# Shaping an antibody interface against a DUF433 protein

## The starting design and its pose

The starting design is an antibody Fv set against the loops and neighbouring helices of its target, a bacterial DUF433 domain-containing protein.

Starting design: VH: EVQLVESGGGLVQPGGSLRLSCAASGFAFRFSWMNWVRQAPGKGLEWVGEILSGLKSSTTHYAESVKGRFTISRDDSKNSLYLQMNSLKTEDTAVYYCARNLMEGVKKGDDEDYEGPWGQGTTVTVSS VL: DIVMTQTPLSLSVTPGQPASISCKSSQSLTFANGKTFLNWVLQKPGQSPQRLIYEASNRYSGVPDRFSGSGSGTDFTLKISRVEAEDVGVYYCMQYSNKATFGQGTKLEIK

Target: MKSNVIISDPQIMGGTPVFKGTRVPMQTLIDYLEAGSTIEEFLEGFPTVDRQQVIDFFEETKERFLANA

Predicted structure:
């Protein structure tokens, strides 16, 4: 299933799912949020990721769950 | 002031083991991706591996020359990075540096990046 | 692994004159959104390495503007518009799309 914001490319981080155009794993965002960090703190720590990419990630995730209901 | 201080180097026989440490201070270690880079005598820089930031888990990647023999770990509560080196070979003889954020762009709080913040290195000699 | 090839391997420059260092990768370093995973690093004599350029063309904070990076795809260049005595050292390009690899280094000397 192809994402508009998350890409898995074997030439980037061994195929780890990353935000498109970056080396920042999707898992890194999840780990930081689960530990209580804000989106602003994440973006400050990983400045190659745009805020809109984080928003788009959550919208895609929401749409996938709603489609399965 | 950002500081990285490597330790644990020494003389070891081929087939032996060493554990290197890197003590970090002056920056948010838990947000930083950390790297080990080495430099054999009279040679250029060689990337050894990286460990990503991850509050619950940390992904590691290694150069093919050390994969399966070296293990990178971190302890965010101690602001410390580690390199466990096993099955050492004479070609592992080098100065070993730790470095932060080697593989990312500018991060908030990186005031001294262009001058910094590699450690001074610790020397590993693998010799009979 | 991606192989990085630097030319020249050593360079002697009269102070005030320009210097140019080439770096070629064995495969393209330019990805979607135009991002290029290439950095330049300097190691001054007797010192640990320091960062110069990220994403092929961006200077780290505090790097003098006489340093400039350019290139895309497989061909990259670091230029120093007017070499100064403090610029002596070994310059490395580094790619970091997957596993990082360094070029062999270019030693810059003053003559």
């Amino acid at each position: 299933m192809k994402s508009n914001v998350i890409i898995s490319d074997p030439q980037i981080m061994g195929g780890t799912p990353v935000f498109k155009g970056t080396r920042v794993p999707m898992q890194t965002l999840i780990d930081y949020l689960e530990a209580g960090s804000t989106i602003e703190e994440f973006l400050e720590g990983f400045p190659t990721v745009d805020r809109q990419q984080v928003i788009d990630f959550f919208e895609e995730t929401k749409e996938r769950f709603l489609a399965n209901a | 002031e950002v500081q990285l201080v490597e330790s644990g180097g020494g003389l070891v026989q081929p087939g032996g083991s060493l554990r290197l440490s890197c003590a970090a201070s002056g920056f948010a270690f838990r947000f930083s991706w950390m790297n080990w880079v080495r430099q054999a005598p009279g040679k250029g820089l060689e990337w050894v591996g990286e460990i990503l930031s991850g509050l619950k888990s940390s992904t590691t990647h290694y150069a093919e020359s050390v994969k399966g023999r070296f293990t990178i770990s971190r302890d965010d509560s101690k602001n410390s990075l580690y390199l466990q080196m096993n099955s050492l070979k004479t070609e592992d003889t080098a100065v070993y540096y730790c470095a932060r954020n080697l593989m990312e762009g500018v991060k908030k709080g990186d005031d001294e990046d262009y001058e910094g913040p590699w450690g001074q290195g610790t020397t590993v000699t693998v010799s009979s | 692994d991606i192989v990085m090839t630097q030319t020249p391997l050593s360079l002697s420059v009269t102070p005030g004159q320009p210097a140019s260092i080439s770096c070629k990768s064995s495969q393209s370093l330019t990805f979607a959104n135009g991002k290029t995973f290439l950095n330049w690093v300097l190691q001054k004599p007797g010192q640990s390495p320091q960062r110069l350029i990220y994403e092929a063309s961006n200077r780290y904070s505090g790097v003098p503007d006489r340093f400039s990076g350019s290139g895309s795809g497989t061909d990259f260049t670091l230029k120093i518009s007017r070499v100064e005595a403090e610029d002596v050292g070994v310059y490395y390009c580094m790619q970091y799309s997957n596993k990082a690899t360094f070029g062999q280094g270019t030693k810059l000397e003053i003559k």

All structures and outcomes are computed rather than measured, each effect reflecting how a structure prediction model rates the interface. Numbering runs sequentially along each chain, without an antibody scheme. Binder residues carry VH or VL, and unprefixed residues are the target's.

The interface centres on Arg23, which forms a salt bridge with VH Glu50 and hydrogen-bonds to the backbone of both CDR3 loops. On one side, VH covers Pro25, Tyr32 and Phe46. On the other, VL lies along Gln11 to Gly14 and reaches Gly21.

## The loops on either side of Arg23

The first mutant has leucine in place of both VH Phe31, which rests on Tyr32, and VL Asn33, which touches Gly21. Predicted affinity increases, making this the best design so far. VH Leu31 keeps Tyr32 and adds Glu41 and Gly45, VL Leu33 meets Lys20, and VH Arg30 gains a salt bridge to Glu41. The leucines may fit these edges more closely, though neither is tested alone.

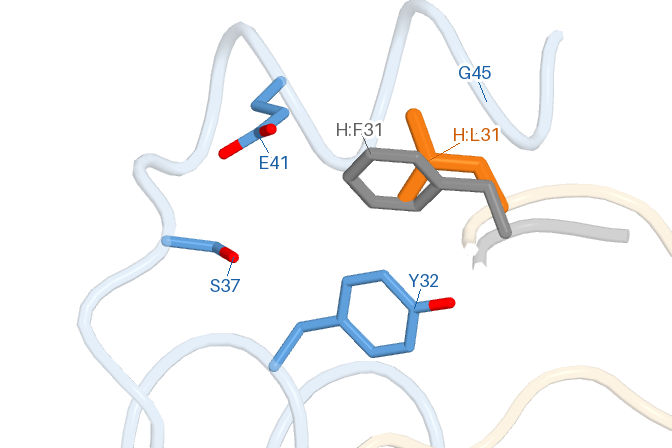
Leucine in place of VH Phe31 near Tyr32, Glu41 and Gly45, with the old side chain gray, the new one orange and target residues blue. These views use one predicted model apiece and draw its polar contacts as dashes; some don't hold up in repeat predictions, and the text doesn't count them.

Next come isoleucine in place of VH Ser53, which hydrogen-bonds to Tyr32, and arginine in place of VH Leu55, which lies against Tyr32 and Ala35. Predicted affinity decreases, and the pair is dropped. The isoleucine touches Tyr32, the arginine meets Glu34 without a salt bridge, and VH Leu31 loses Gly45. The new contacts apparently fail to repay those given up.

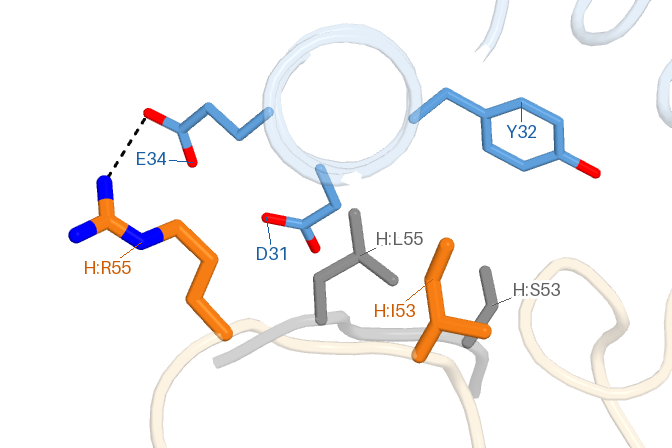
Isoleucine in place of VH Ser53 and arginine in place of VH Leu55 near Asp31, Tyr32 and Glu34, with the old binder laid onto the new pose.

Another mutant carries arginine in place of VH Lys56, a salt-bridge partner of Glu34, and glycine in place of VL Phe31, which covers Gln11 and Ile12. Predicted affinity decreases sharply, so neither is kept. The binder can no longer be placed reliably, which leaves the missing aromatic ring a plausible but unconfirmed cause.

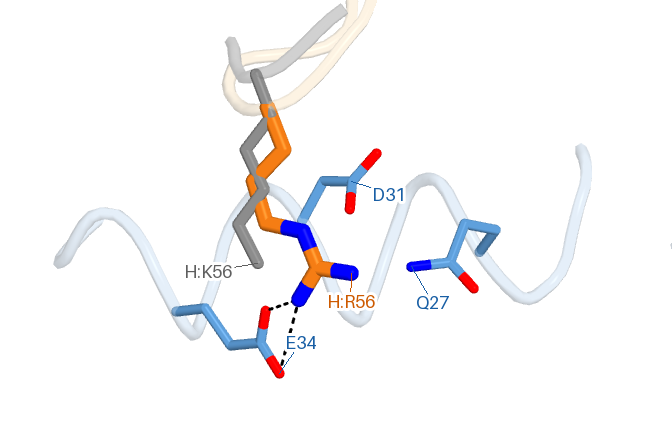
Arginine in place of VH Lys56, with Gln27, Asp31 and Glu34.

Four mutations then arrive together, beginning with phenylalanine in place of VH Trp33, which touches Arg23, Pro25 and Phe46, and arginine in place of VH Leu55, still against Tyr32 and Ala35. The others are phenylalanine in place of VH Met103, which contacts Arg23 and bonds to it through the backbone, and proline in place of VH Gly105, which grazes Thr48. Predicted affinity increases, and all four are carried forward.

VH Phe33 now sits against Pro25, Thr28 and Phe46, and VH Arg55 forms a salt bridge with Glu34. VH Phe103 lies against Arg23, and VH Pro105 against Thr48. Charge pairing, an aromatic ring beside a cation and a stiffer loop could each contribute.

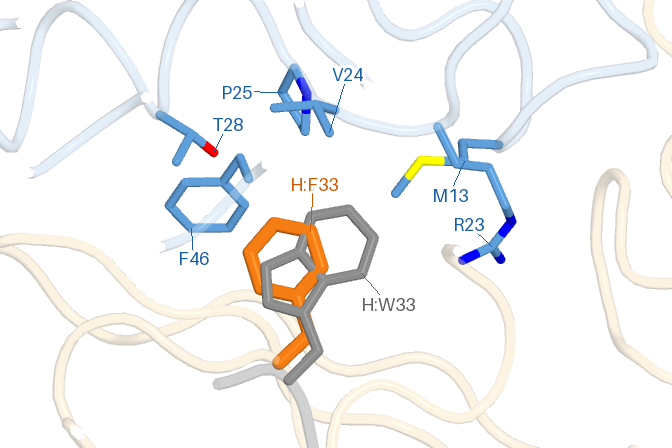
Phenylalanine in place of VH Trp33, among Arg23, Pro25, Thr28 and Phe46.

With threonine in place of VL Leu33, which leans on Lys20, predicted affinity decreases, and leucine stays. Threonine touches both Lys20 and Gly21, but VL Phe37 loses Thr22. The longer, nonpolar leucine probably suits the hydrocarbon stem of the lysine better.

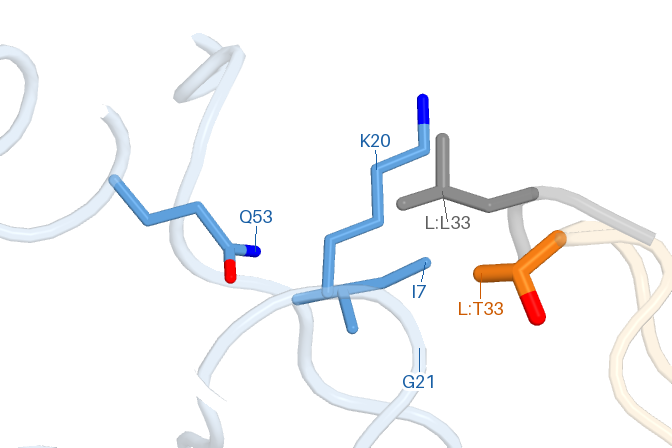
Threonine in place of VL Leu33, beside Lys20 and Gly21.

## Charged contacts and the Tyr32 helix

One mutant combines valine in place of VH Arg30, which bonds to Tyr32, Ser37 and Glu41, with histidine in place of VH Arg55, the partner of Glu34. It also has aspartate in place of VH Glu104, which hydrogen-bonds to Thr48 and the Arg23 backbone, and threonine in place of VL Phe37, which covers Ile12, Gly21 and Thr22. A large decrease in predicted affinity rules the set out. No dependable pose emerges, so the cost of shortening four contacting side chains cannot be apportioned.

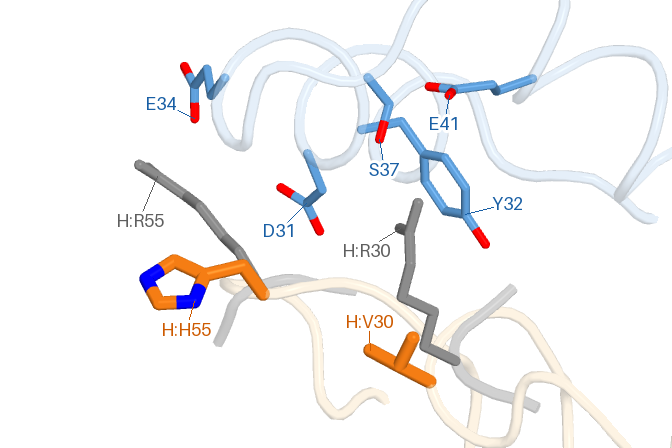
Valine in place of VH Arg30 and histidine in place of VH Arg55, with Tyr32, Glu34, Ser37 and Glu41.

The following mutant has lysine in place of VH Arg55, paired with Glu34, and arginine in place of VH Glu104, bonded to Arg23 and Thr48. Predicted affinity decreases, and both are discarded. The lysine makes a backbone hydrogen bond to Asp31 but no salt bridge, while the arginine turns to Phe46, Pro47 and the backbone of Glu44 and Gly45. The lost bonds, or a new positive charge near Arg23, may be responsible.

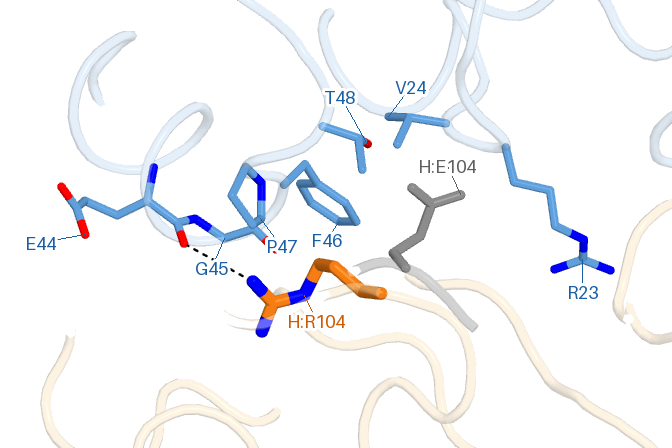
Arginine in place of VH Glu104, with Arg23 and the stretch from Glu44 to Thr48.

Threonine in place of VH Leu52, which now contacts Met13, decreases predicted affinity and is not retained. The shorter side chain only brushes Met13, and the salt bridge from VH Arg55 to Glu34 disappears. Leucine's nonpolar bulk may help to seat the whole loop.

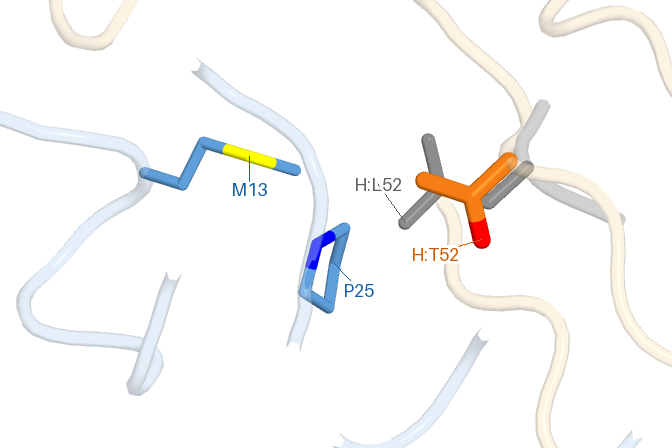
Threonine in place of VH Leu52, near Met13 and Pro25.

Histidine in place of VH Arg30, bonded to Tyr32, Ser37 and Glu41, is tried with arginine in place of VL Phe37, which spans Ile12, Gly21 and Thr22. Predicted affinity decreases steeply, and the best design so far stands. The histidine finds no lasting contact, while the arginine touches Ile12 and bonds to the Thr22 backbone. VH Arg55 loses its salt bridge and VL Ser97 its bonds to Gln11 and Met13, suggesting a disturbance across both chains.

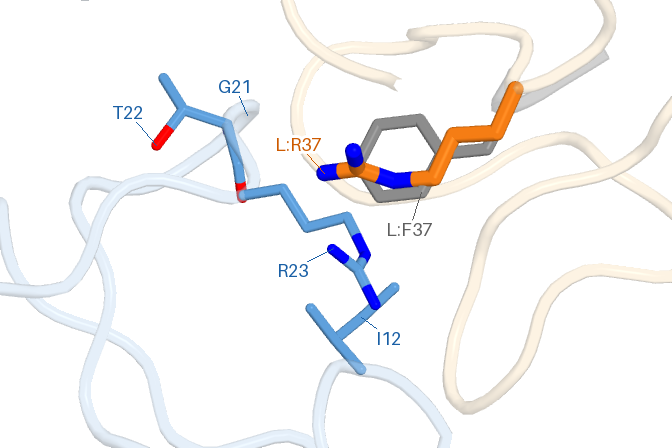
Arginine in place of VL Phe37, among Ile12, Gly21, Thr22 and Arg23.

Isoleucine in place of VH Ser53, the hydrogen-bond partner of Tyr32, now returns alone. Predicted affinity increases, and the mutation is kept. Isoleucine lies across Thr28, Asp31 and Tyr32, and the VH Leu31 backbone gains a bond to Tyr32, although VH Leu52 leaves Met13. Broader packing on the helix probably outweighs the serine's bond. In the earlier pair, with different neighbours, isoleucine reached only Tyr32, so its value appears to depend on context.

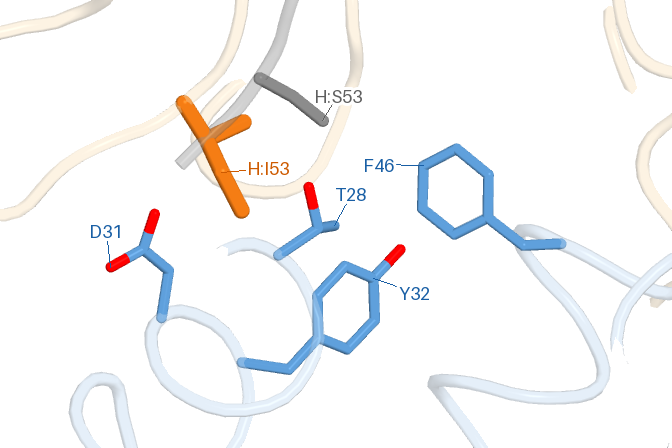
Isoleucine in place of VH Ser53, beside Thr28, Asp31 and Tyr32.

## CDR-H3 and the surrounding loops

The next mutant has tryptophan in place of VH Phe33, which contacts Pro25, Thr28 and Phe46, and isoleucine in place of VH Pro105, which touches Thr48. It adds aspartate in place of VH Tyr114 and isoleucine in place of VL Thr36, two positions without regular target contact. Predicted affinity decreases greatly, and none is adopted. Tryptophan trades Thr28 for Met13 and Arg23, VH Ile105 merely skims Pro47 and Thr48, and the other two stay clear. VL Asn98 loses its bonds to Pro10 and Gln11, perhaps because the binder sits differently.

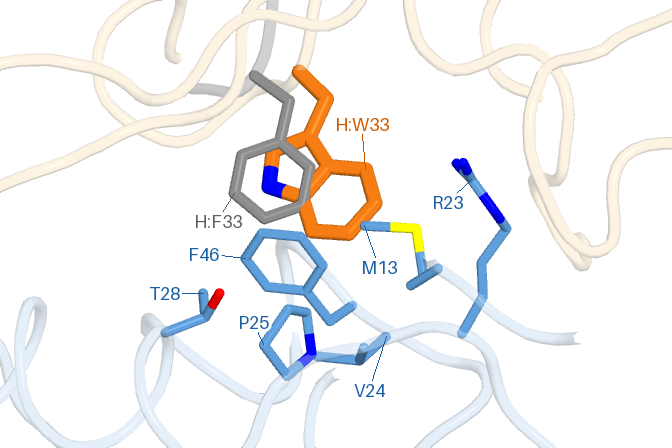
Tryptophan in place of VH Phe33, among Met13, Arg23, Pro25, Thr28 and Phe46.

Serine in place of VH Gly109, whose backbone bonds to Glu44, comes with aspartate in place of VH Gly116, which has no stable partner on the target. Predicted affinity increases, and both join the best design so far. Neither new residue holds a target contact, though VH Glu104 gains Pro47 and VH Lys107 leaves Glu44. The contacts do not readily explain the gain; replacing two glycines may restrain the loop.

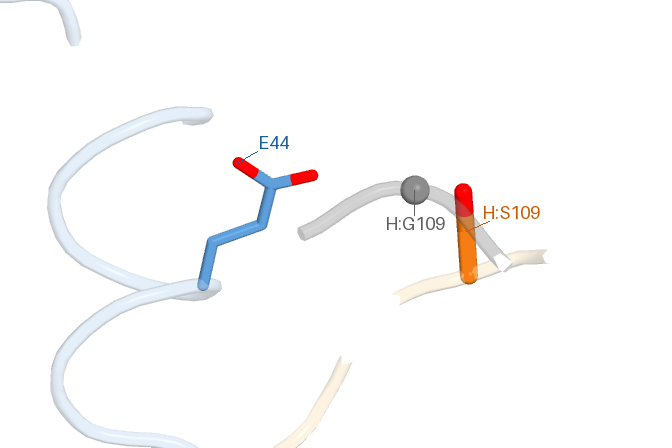
Serine in place of VH Gly109, shown with Glu44.

Isoleucine in place of VH Val106, which makes no sustained contact, leaves predicted affinity essentially unchanged, and valine remains. Isoleucine does not engage the target either, so its extra carbon presumably adds little.

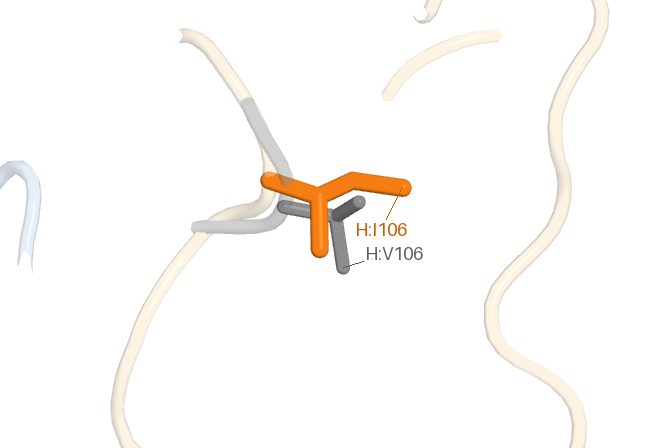
Isoleucine in place of VH Val106, with no target residue near enough to draw.

In CDR-L1, isoleucine in place of VL Phe31, which rests on Ile12, accompanies aspartate in place of VL Phe37, which covers Ile12, Gly21 and Thr22. The decrease in predicted affinity is large, and both rings are retained. Isoleucine reaches Ile12 and Gly21, but aspartate loses hold of the target and VL Ser97 loses its bond to Gln11. A short, charged side chain on this largely nonpolar patch is the likelier cause, although it is not tested alone.

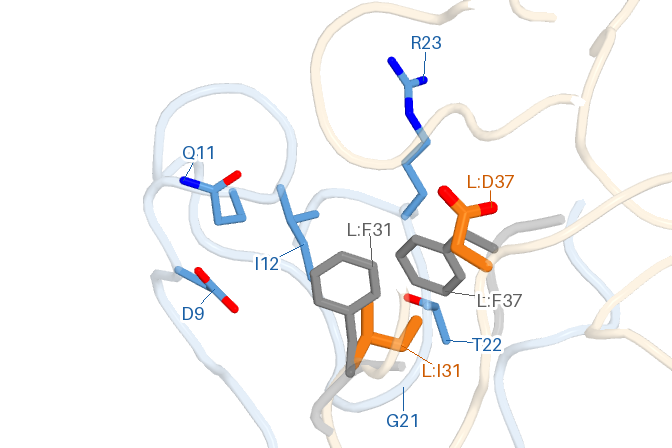
Isoleucine in place of VL Phe31 and aspartate in place of VL Phe37, with Gln11, Ile12, Gly21 and Thr22.

With histidine in place of VH Lys56, which by now has no persistent contact, predicted affinity holds about level, and lysine stays. Histidine also finds no partner, and the position seems to matter little now that VH Arg55 pairs with Glu34.

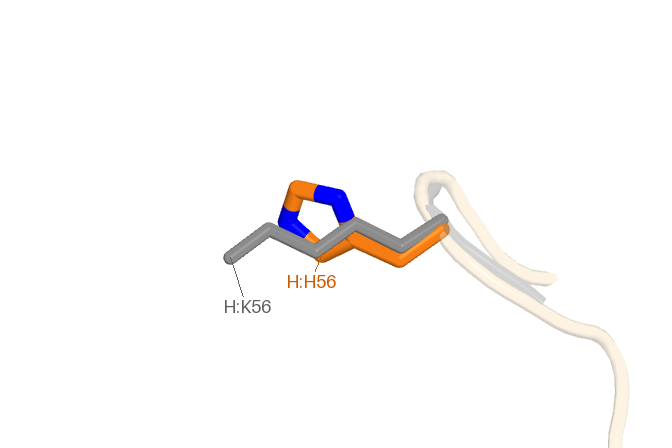
Histidine in place of VH Lys56, with no target residue within drawing range.

Isoleucine in place of VH Pro105, now resting on Pro47, is then tried alone. Predicted affinity decreases sharply, so proline is kept. Isoleucine still touches Pro47, but VH Glu104 no longer does. Proline probably matters by fixing the loop's shape, and its loss may also have contributed to the decrease in the earlier mutant containing VH Ile105.

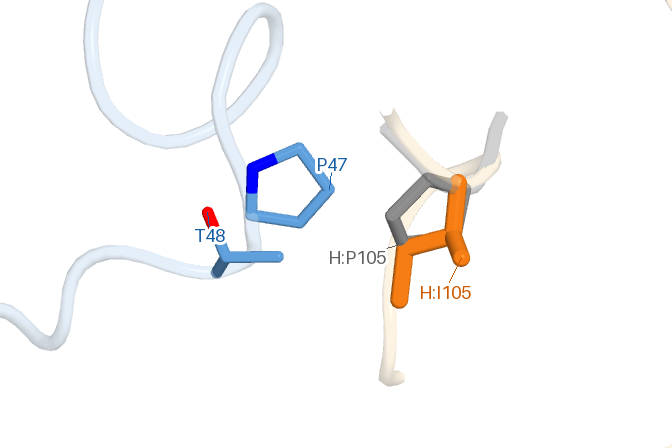
Isoleucine in place of VH Pro105, beside Pro47 and Thr48.

## The interface as a whole

The best design overall is the mutant that adds VH Ser109 and VH Asp116. It also carries VH Leu31, VH Phe33, VH Ile53, VH Arg55, VH Phe103, VH Pro105 and VL Leu33. Its interface is modelled with confidence, and its predicted affinity is far above that of the start.

Final design: VH: EVQLVESGGGLVQPGGSLRLSCAASGFAFRLSFMNWVRQAPGKGLEWVGEILIGRKSSTTHYAESVKGRFTISRDDSKNSLYLQMNSLKTEDTAVYYCARNLFEPVKKSDDEDYEDPWGQGTTVTVSS VL: DIVMTQTPLSLSVTPGQPASISCKSSQSLTFALGKTFLNWVLQKPGQSPQRLIYEASNRYSGVPDRFSGSGSGTDFTLKISRVEAEDVGVYYCMQYSNKATFGQGTKLEIK

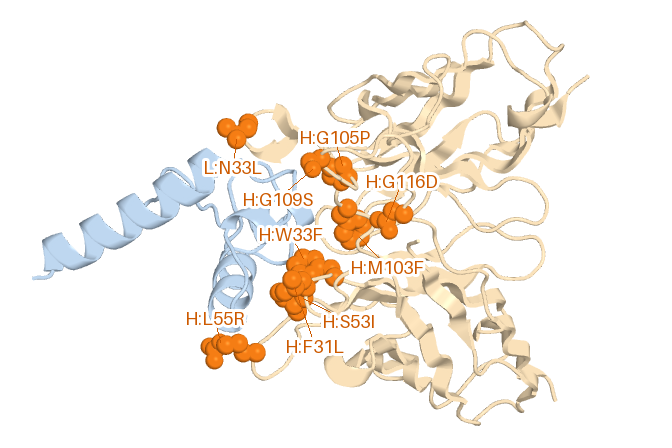
The final complex, with the target pale blue, the binder pale orange and side chains that differ from the start as orange spheres.

The predictions favor a binder that surrounds Arg23 with an acid at VH Glu50 and aromatic rings at VH Phe103 and VL Tyr96, while VL Ser97 and VL Asn98 hydrogen-bond to the backbone between Pro10 and Gly14. Around this centre they favor nonpolar packing: VH Phe33 on Pro25 and Phe46, VH Ile53 on the Tyr32 helix, VL Leu33 on Lys20, and VL Phe31 and VL Phe37 on Ile12. VH Arg55 supplies a positive charge for Glu34, and VH Glu104 a hydrogen-bond acceptor for Thr48, next to the rigid VH Pro105.

The predictions disfavor exchanging that proline for isoleucine, or shortening VH Leu52 or VL Leu33 to threonine. Polar or charged replacements for VL Phe37 also look best avoided, since every mutant carrying one has much lower predicted affinity, though always alongside other mutations.